Side-chain changes in a nanobody designed against a FeoA family protein

The target was a FeoA family protein from Thermodesulfobacteriota, possibly a single domain of it: MKRMSLADLQRGKKYLITGYRETVSGYGDKLFKMGFVEGTPVQLAPVALKDPVVVEVRGSRIALRKNEAQLVYVKEVSDA

The starting binder was a nanobody (VHH): QVQLQESGGGLVQPGGSLRLSCAASGRESSINYMSWFRQAPGKEREFVAVARLNRKNNFYADSVQGRFTVSRDDAKNTVYLQMNSLKPEDTAVYYCAIVEEDKNDKVNMYWGQGTQVTVSS

Modelled complex:
Amino acid sequence: MKRMSLADLQRGKKYLITGYRETVSGYGDKLFKMGFVEGTPVQLAPVALKDPVVVEVRGSRIALRKNEAQLVYVKEVSDA
Amino acid sequence: QVQLQESGGGLVQPGGSLRLSCAASGRESSINYMSWFRQAPGKEREFVAVARLNRKNNFYADSVQGRFTVSRDDAKNTVYLQMNSLKPEDTAVYYCAIVEEDKNDKVNMYWGQGTQVTVSS
């Protein structure tokens, strides 16, 4: 099983960005500028269509294609 | 068992400054992420800033960019938030949060009790 990514988010759960696969392309610089940085909370936007993946990060909604979302690693935050 | 202690809140006038601090105790290892959130009355808790272990780049919510500075003292597991040019809309309870990795491909996020910041003339 591979690491969980933004493409694997479930509605109603919260996640933390833990890295990305930057060696595939230069897209990591764009993700960084958009606020997808290690330690940044992220979750599915409440209006989620499954394609594109729409996430909430740093108070903004960002739409990513599935193959882009697969490049951003996350871990689920345990419910308090 | 992790305990977070926030301090530094208070009442200030618009344009003023405050420095918040949050010390994490009850840990044997370094904390990978330390962050600040805030919650104003009647609103959802929102992200303010995050500092990462051994990294120079920090991240801020757009609403505080250029006015707030997050920093950390890794030896003390303490995070700080320097808040300058404060505005009435910054009024909120400010929460410190830390992130600890879990073995089940999840993370644990711990929250402090919060410290009140009020910006009013």

The site centred on the target's L16, its V37–P41 stretch and its K75–S78 strand, with F32 and R58 also involved. The binder met this surface with CDR1, CDR2, CDR3 and several framework residues. Numbering is sequential along each chain and follows no antibody scheme. Every structure and binding outcome here was predicted computationally, and none was measured. Each candidate was compared with the parent sequence, meaning the best design up to that point.

1. V107L, in CDR3, left the binder an equally good one by prediction. Like valine, leucine lay against the target's L16, K75 and V77 and kept a backbone hydrogen bond with S78, but it lost the one with E76. The binder's K106 stopped packing on E76 and its N108 lost a hydrogen bond to S78, while its M109 gained backbone bonds to S78 and A80 and its Y110 reached A80. The grip apparently shifted toward the target's C-terminus without net gain, and the parent stayed.

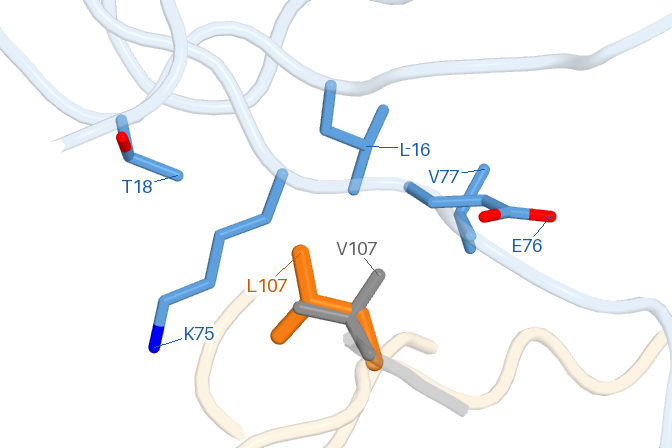
V107L beside target L16, K75, E76 and V77, with the old side chain gray, the new one orange and target residues blue. These views use one predicted model apiece and draw its polar contacts as dashes; the description keeps to bonds found in a majority of the models.

2. With Y33F, in CDR1, predicted affinity was lower than the parent's. Tyrosine had rested on the target's L16, E38 and G39, whereas phenylalanine kept only L16 and G39. The rings differ by just a hydroxyl, so that group probably supported the contact with the acidic E38. Tyrosine was retained.

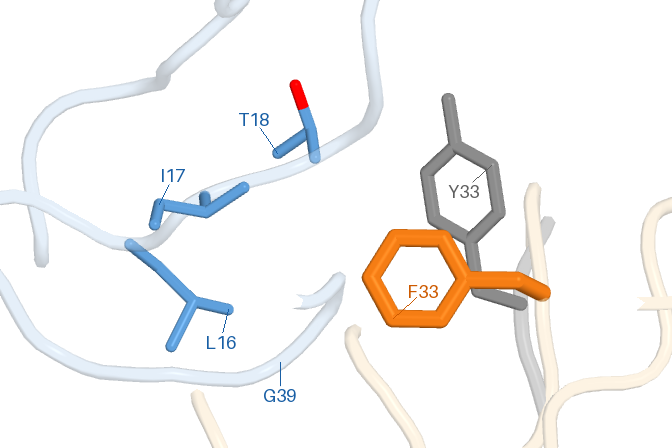
Y33F near target L16, I17, T18 and G39, with the old binder laid onto the new pose.

3. When R52K was applied in CDR2, predicted binding persisted essentially unchanged. Lysine preserved the salt bridge to the target's E38, although arginine's packing against V37 and E38 disappeared, as did the bond from binder N108 to target S78. The positive charge seemed to matter more than the side chain's shape. The parent stood.

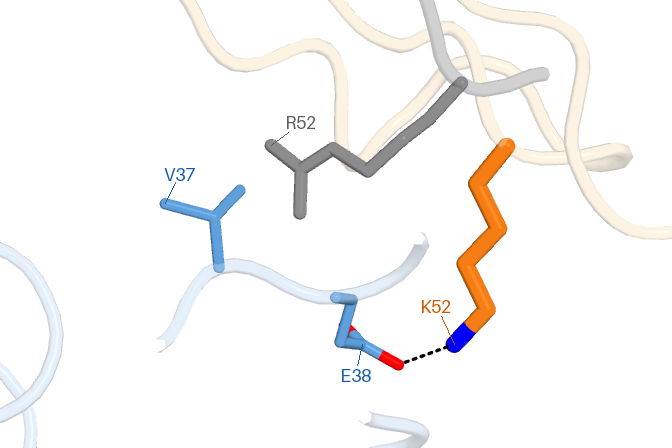
R52K with target V37 and E38.

4. R52K, F59S and E101K together appeared to compromise predicted binding severely. The variant could not be placed confidently on the target and was dropped. In the parent, the binder's F59 in CDR2 covered target F32 and V37, and its E101 in CDR3 formed a salt bridge with target K75. Lysine at 101 would set like charges together, a plausible cost, but the loss could not be assigned to one change.

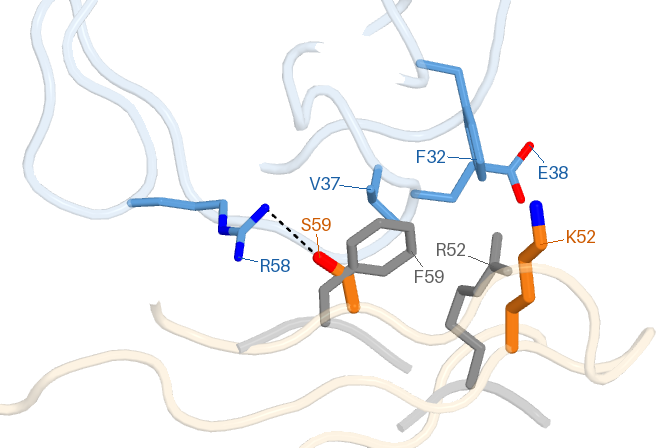
F59S and R52K with target F32, V37, E38 and R58.

5. The binder bearing D105G, in CDR3, was predicted to engage the target less tightly than the parent. Aspartate had only grazed the target's K75 and E76, so lost contacts hardly explained why the variant had no reliable pose. Glycine may have made the loop too flexible. The change was discarded.

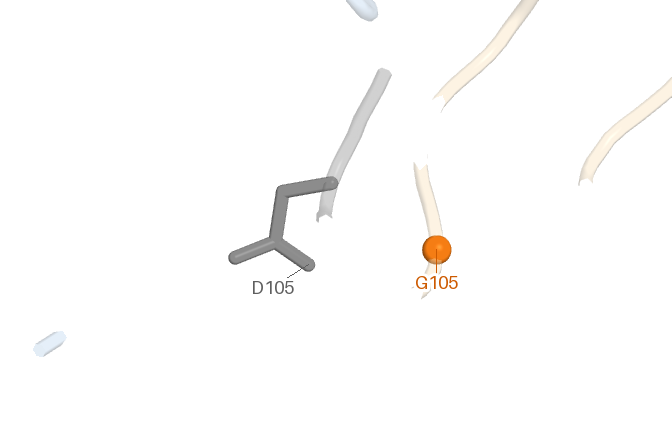
D105G, with the variant laid onto the earlier design's pose and no target residue close enough to be drawn.

6. Between the parent and the variant carrying N57R, F59Y and E101H, neither was the better binder by prediction. In CDR2, asparagine 57 had brushed the target's F32, and arginine found no lasting partner. Tyrosine 59 covered target F32 and V37 as phenylalanine had. Histidine 101 replaced the salt bridge to target K75 with a hydrogen bond and packing, suggesting that a neutral polar partner could serve there. None of these changes was carried forward.

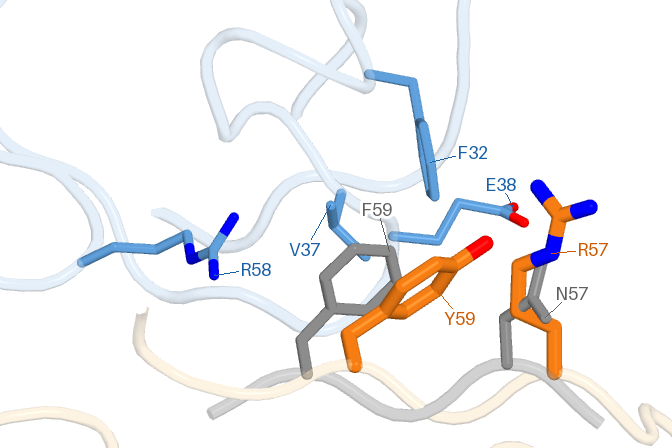
F59Y and N57R with target F32, V37, E38 and R58.

7. D105E left predicted binding about where it was. Glutamate kept the negative charge and made a backbone hydrogen bond with the target's E76, which aspartate had scarcely touched. That bond brought no evident benefit, and the parent remained.

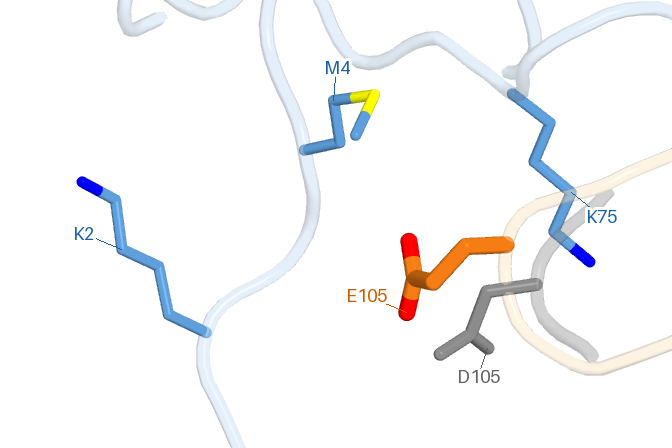
D105E with target K2, M4 and K75.

8. For the combination of Y33L, F59Y and D105E, computed affinity was lower than the parent's. No dependable pose emerged, and the set was rejected. F59Y and D105E had each been tolerated in earlier candidates, so suspicion fell on Y33L, which removed the ring and hydroxyl facing target L16, E38 and G39. That reading agreed with Y33F, although Y33L was not tested alone.

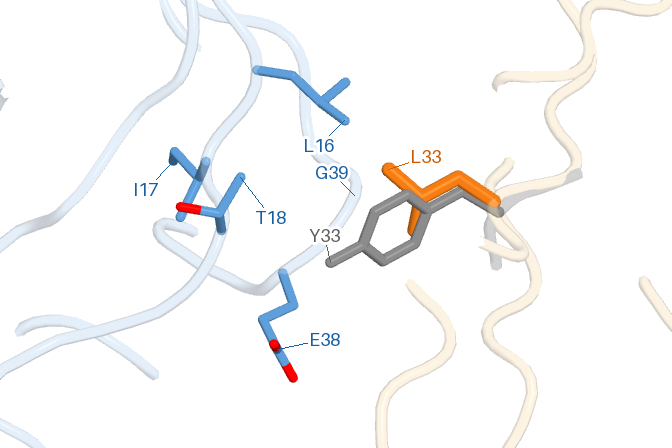
Y33L near target L16, E38 and G39, with the variant laid onto the earlier design's pose.

9. When F59S, V107L and M109R were applied together, predicted binding strengthened greatly. Serine 59 gave up the target's F32, stayed against V37 and hydrogen-bonded to T40, which the binder's framework F47 now also touched. Leucine 107 behaved as in candidate 1, with the same losses at binder K106 and N108. Arginine 109, in CDR3, kept methionine's packing on target V77, made backbone bonds with S78 and A80, and formed a salt bridge with D79. The binder's Y110 reached A80, and its framework W111 hydrogen-bonded to D79. Since V107L alone had produced the backbone shift without benefit, the new contacts at D79 and T40 were the likelier sources of the gain, though neither was isolated. This became the parent sequence.

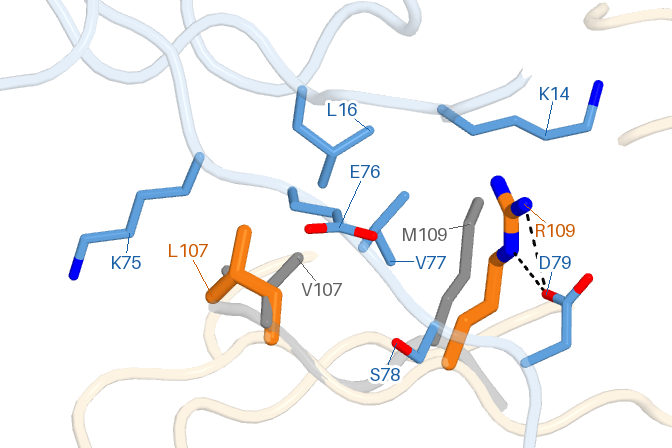
V107L and M109R with target L16, K75, V77, S78 and D79.

10. D105Y appeared neutral for predicted binding. Aspartate had been barely in reach of the target's K75, and the tyrosine variant made a backbone hydrogen bond to it. Position 105 evidently needed no negative charge, consistent with a flexibility penalty for glycine. The parent was kept.

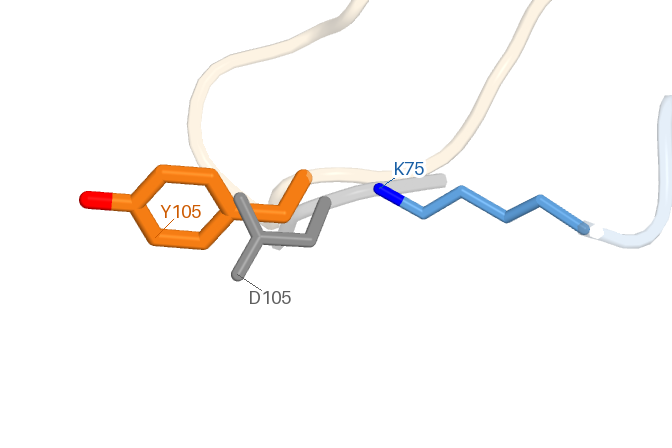
D105Y with target K75.

11. The binder bearing S59N was predicted to engage the target about as tightly as the parent. Asparagine preserved the packing on target V37 and the hydrogen bond to T40, while adding contact with R58 and a bond to the G35 backbone. Either small polar residue seemed adequate, and serine stayed.

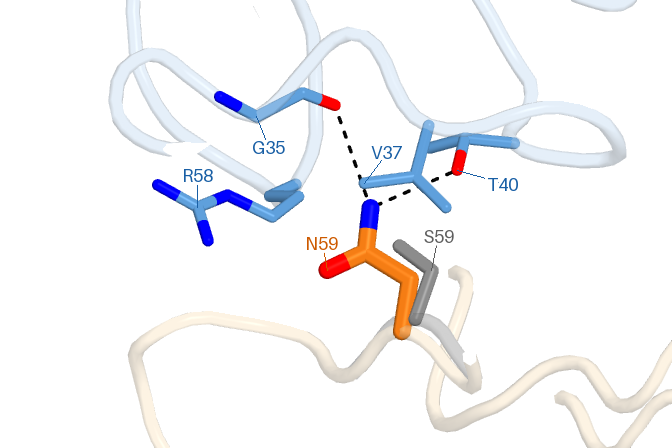
S59N with target G35, V37, T40 and R58.

12. Of the parent and the V50L variant, the better predicted binder was the variant. This CDR2 position lay against the target's G39 before and after, and the only added contact was between binder V99 in CDR3 and target V77. Glycine leaves room for a neighbour's side chain, so leucine may have filled that space better, though the contacts did not establish this. V50L joined the parent sequence.

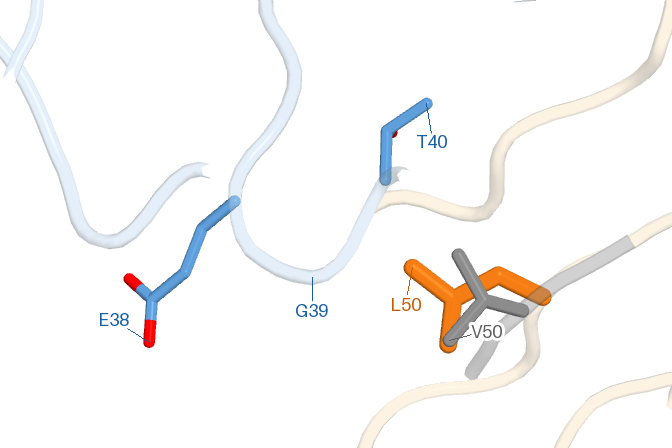
V50L with target E38, G39 and T40.

13. L50Y, V99Q and R109G left the binder a far weaker one by prediction. No convincing complex was obtained, and the parent stood. The changes put a bulky ring where leucine met target G39, placed a polar amide at the hydrophobic L16 and V77, and removed the side chain that paired with D79. Any of them could have contributed.

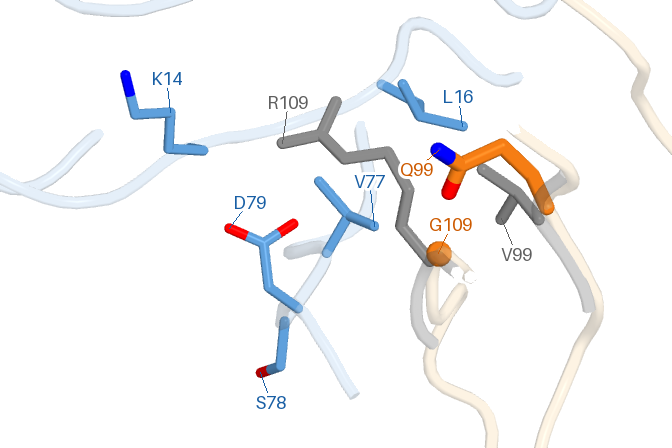
R109G and V99Q near target L16, V77, S78 and D79, with the variant laid onto the earlier design's pose.

14. With N57R, S59F and N108Y, predicted affinity fell far below the parent's. Arginine 57 lay on the target's F32 as asparagine had in this parent, and tyrosine 108 packed on S78, previously only grazed. Phenylalanine 59 regained F32 but could not hydrogen-bond to T40. The binder's R55 gained a salt bridge with E38, but its F47 lost T40, its V99 lost V77, and its framework D62 lost a backbone bond with R58. The result was consistent with a preference for a small polar residue at 59, without proving it, and the set was dropped.

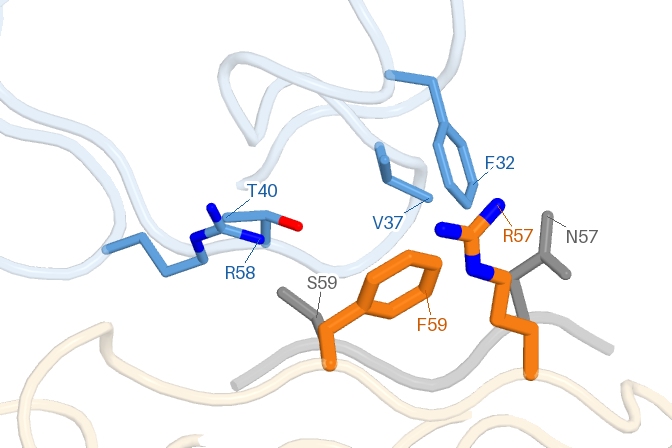
S59F and N57R with target F32, V37, T40 and R58.

15. When L50Y, R52I and R109M were applied, predicted binding weakened sharply. Tyrosine 50 still met the target's G39. Isoleucine 52 touched E38 and methionine 109 held V77, S78 and A80, but the salt bridges to E38 and D79 were gone. The binder's L107 regained a backbone bond with E76, while its F47 lost T40 and its D62 lost hydrogen bonds to R58 and S60. Leaving the acidic residues without their arginines was a likely cost, though crowding by tyrosine could not be excluded. The parent was retained.

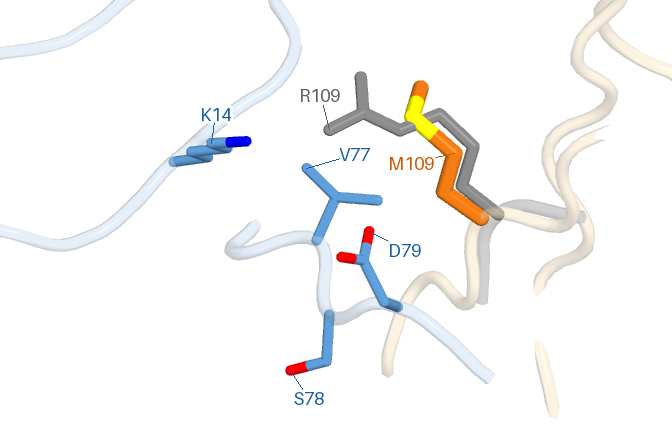
R109M with target K14, V77, S78 and D79.

16. R52M, V99L and N108S appeared to compromise predicted binding. Methionine 52 touched the target's E38 without a salt bridge, leucine 99 kept L16 and V77, and serine 108 remained marginal. The binder's N57 gained a bond to the E38 backbone, and its Y60 and D62 gained contacts with target R58. However, its Y33, F37 and F47 lost their packing on target E38, P41 and T40, respectively. Removing the charge at 52 was again a plausible cause, though not isolated, and these changes were not kept.

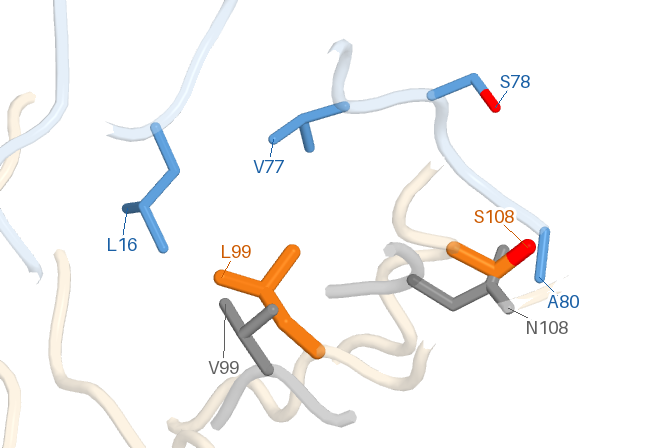
V99L and N108S with target L16, V77, S78 and A80.

The best design was candidate 12, carrying V50L, F59S, V107L and M109R. It had a confidently modelled interface and was predicted to bind far better than the start: QVQLQESGGGLVQPGGSLRLSCAASGRESSINYMSWFRQAPGKEREFVALARLNRKNNSYADSVQGRFTVSRDDAKNTVYLQMNSLKPEDTAVYYCAIVEEDKNDKLNRYWGQGTQVTVSS

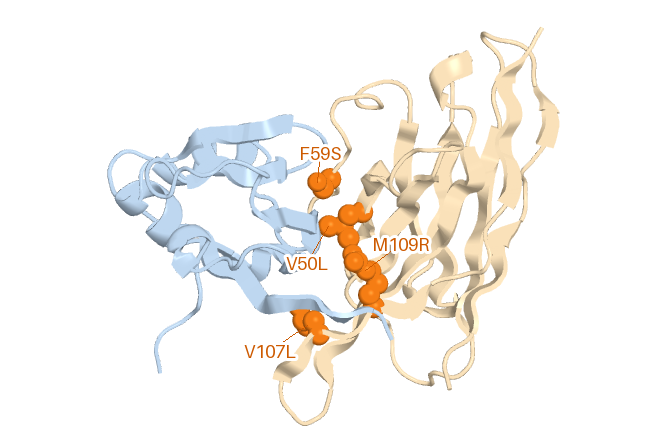
The final complex, with the target pale blue, the binder pale orange and the side chains that differ from the start as orange spheres.

For this target, the predictions favored a hydrophobic core with matched charges around it. On the binder, that meant aliphatic residues at 99 and 107 over target L16 and V77, leucine at 50 against G39, and the framework aromatics F37 and F47 on P41. Tyrosine was preferred at 33, where it hydrogen-bonded to target E38 in the final model. Serine or asparagine at 59 reached T40, while the CDR3 backbone paired with S78 and A80.

The favored charge pattern placed a basic residue at binder position 52 for target E38, arginine at 109 for D79, aspartate at 62 for R58, and glutamate, or possibly histidine, at 101 for K75. The predictions argued against replacing Y33 with phenylalanine or putting glycine at 105. Less certainly, because they appeared only in combinations, they also disfavored uncharged residues at 52 and 109, tyrosine at 50, glutamine at 99 and lysine at 101.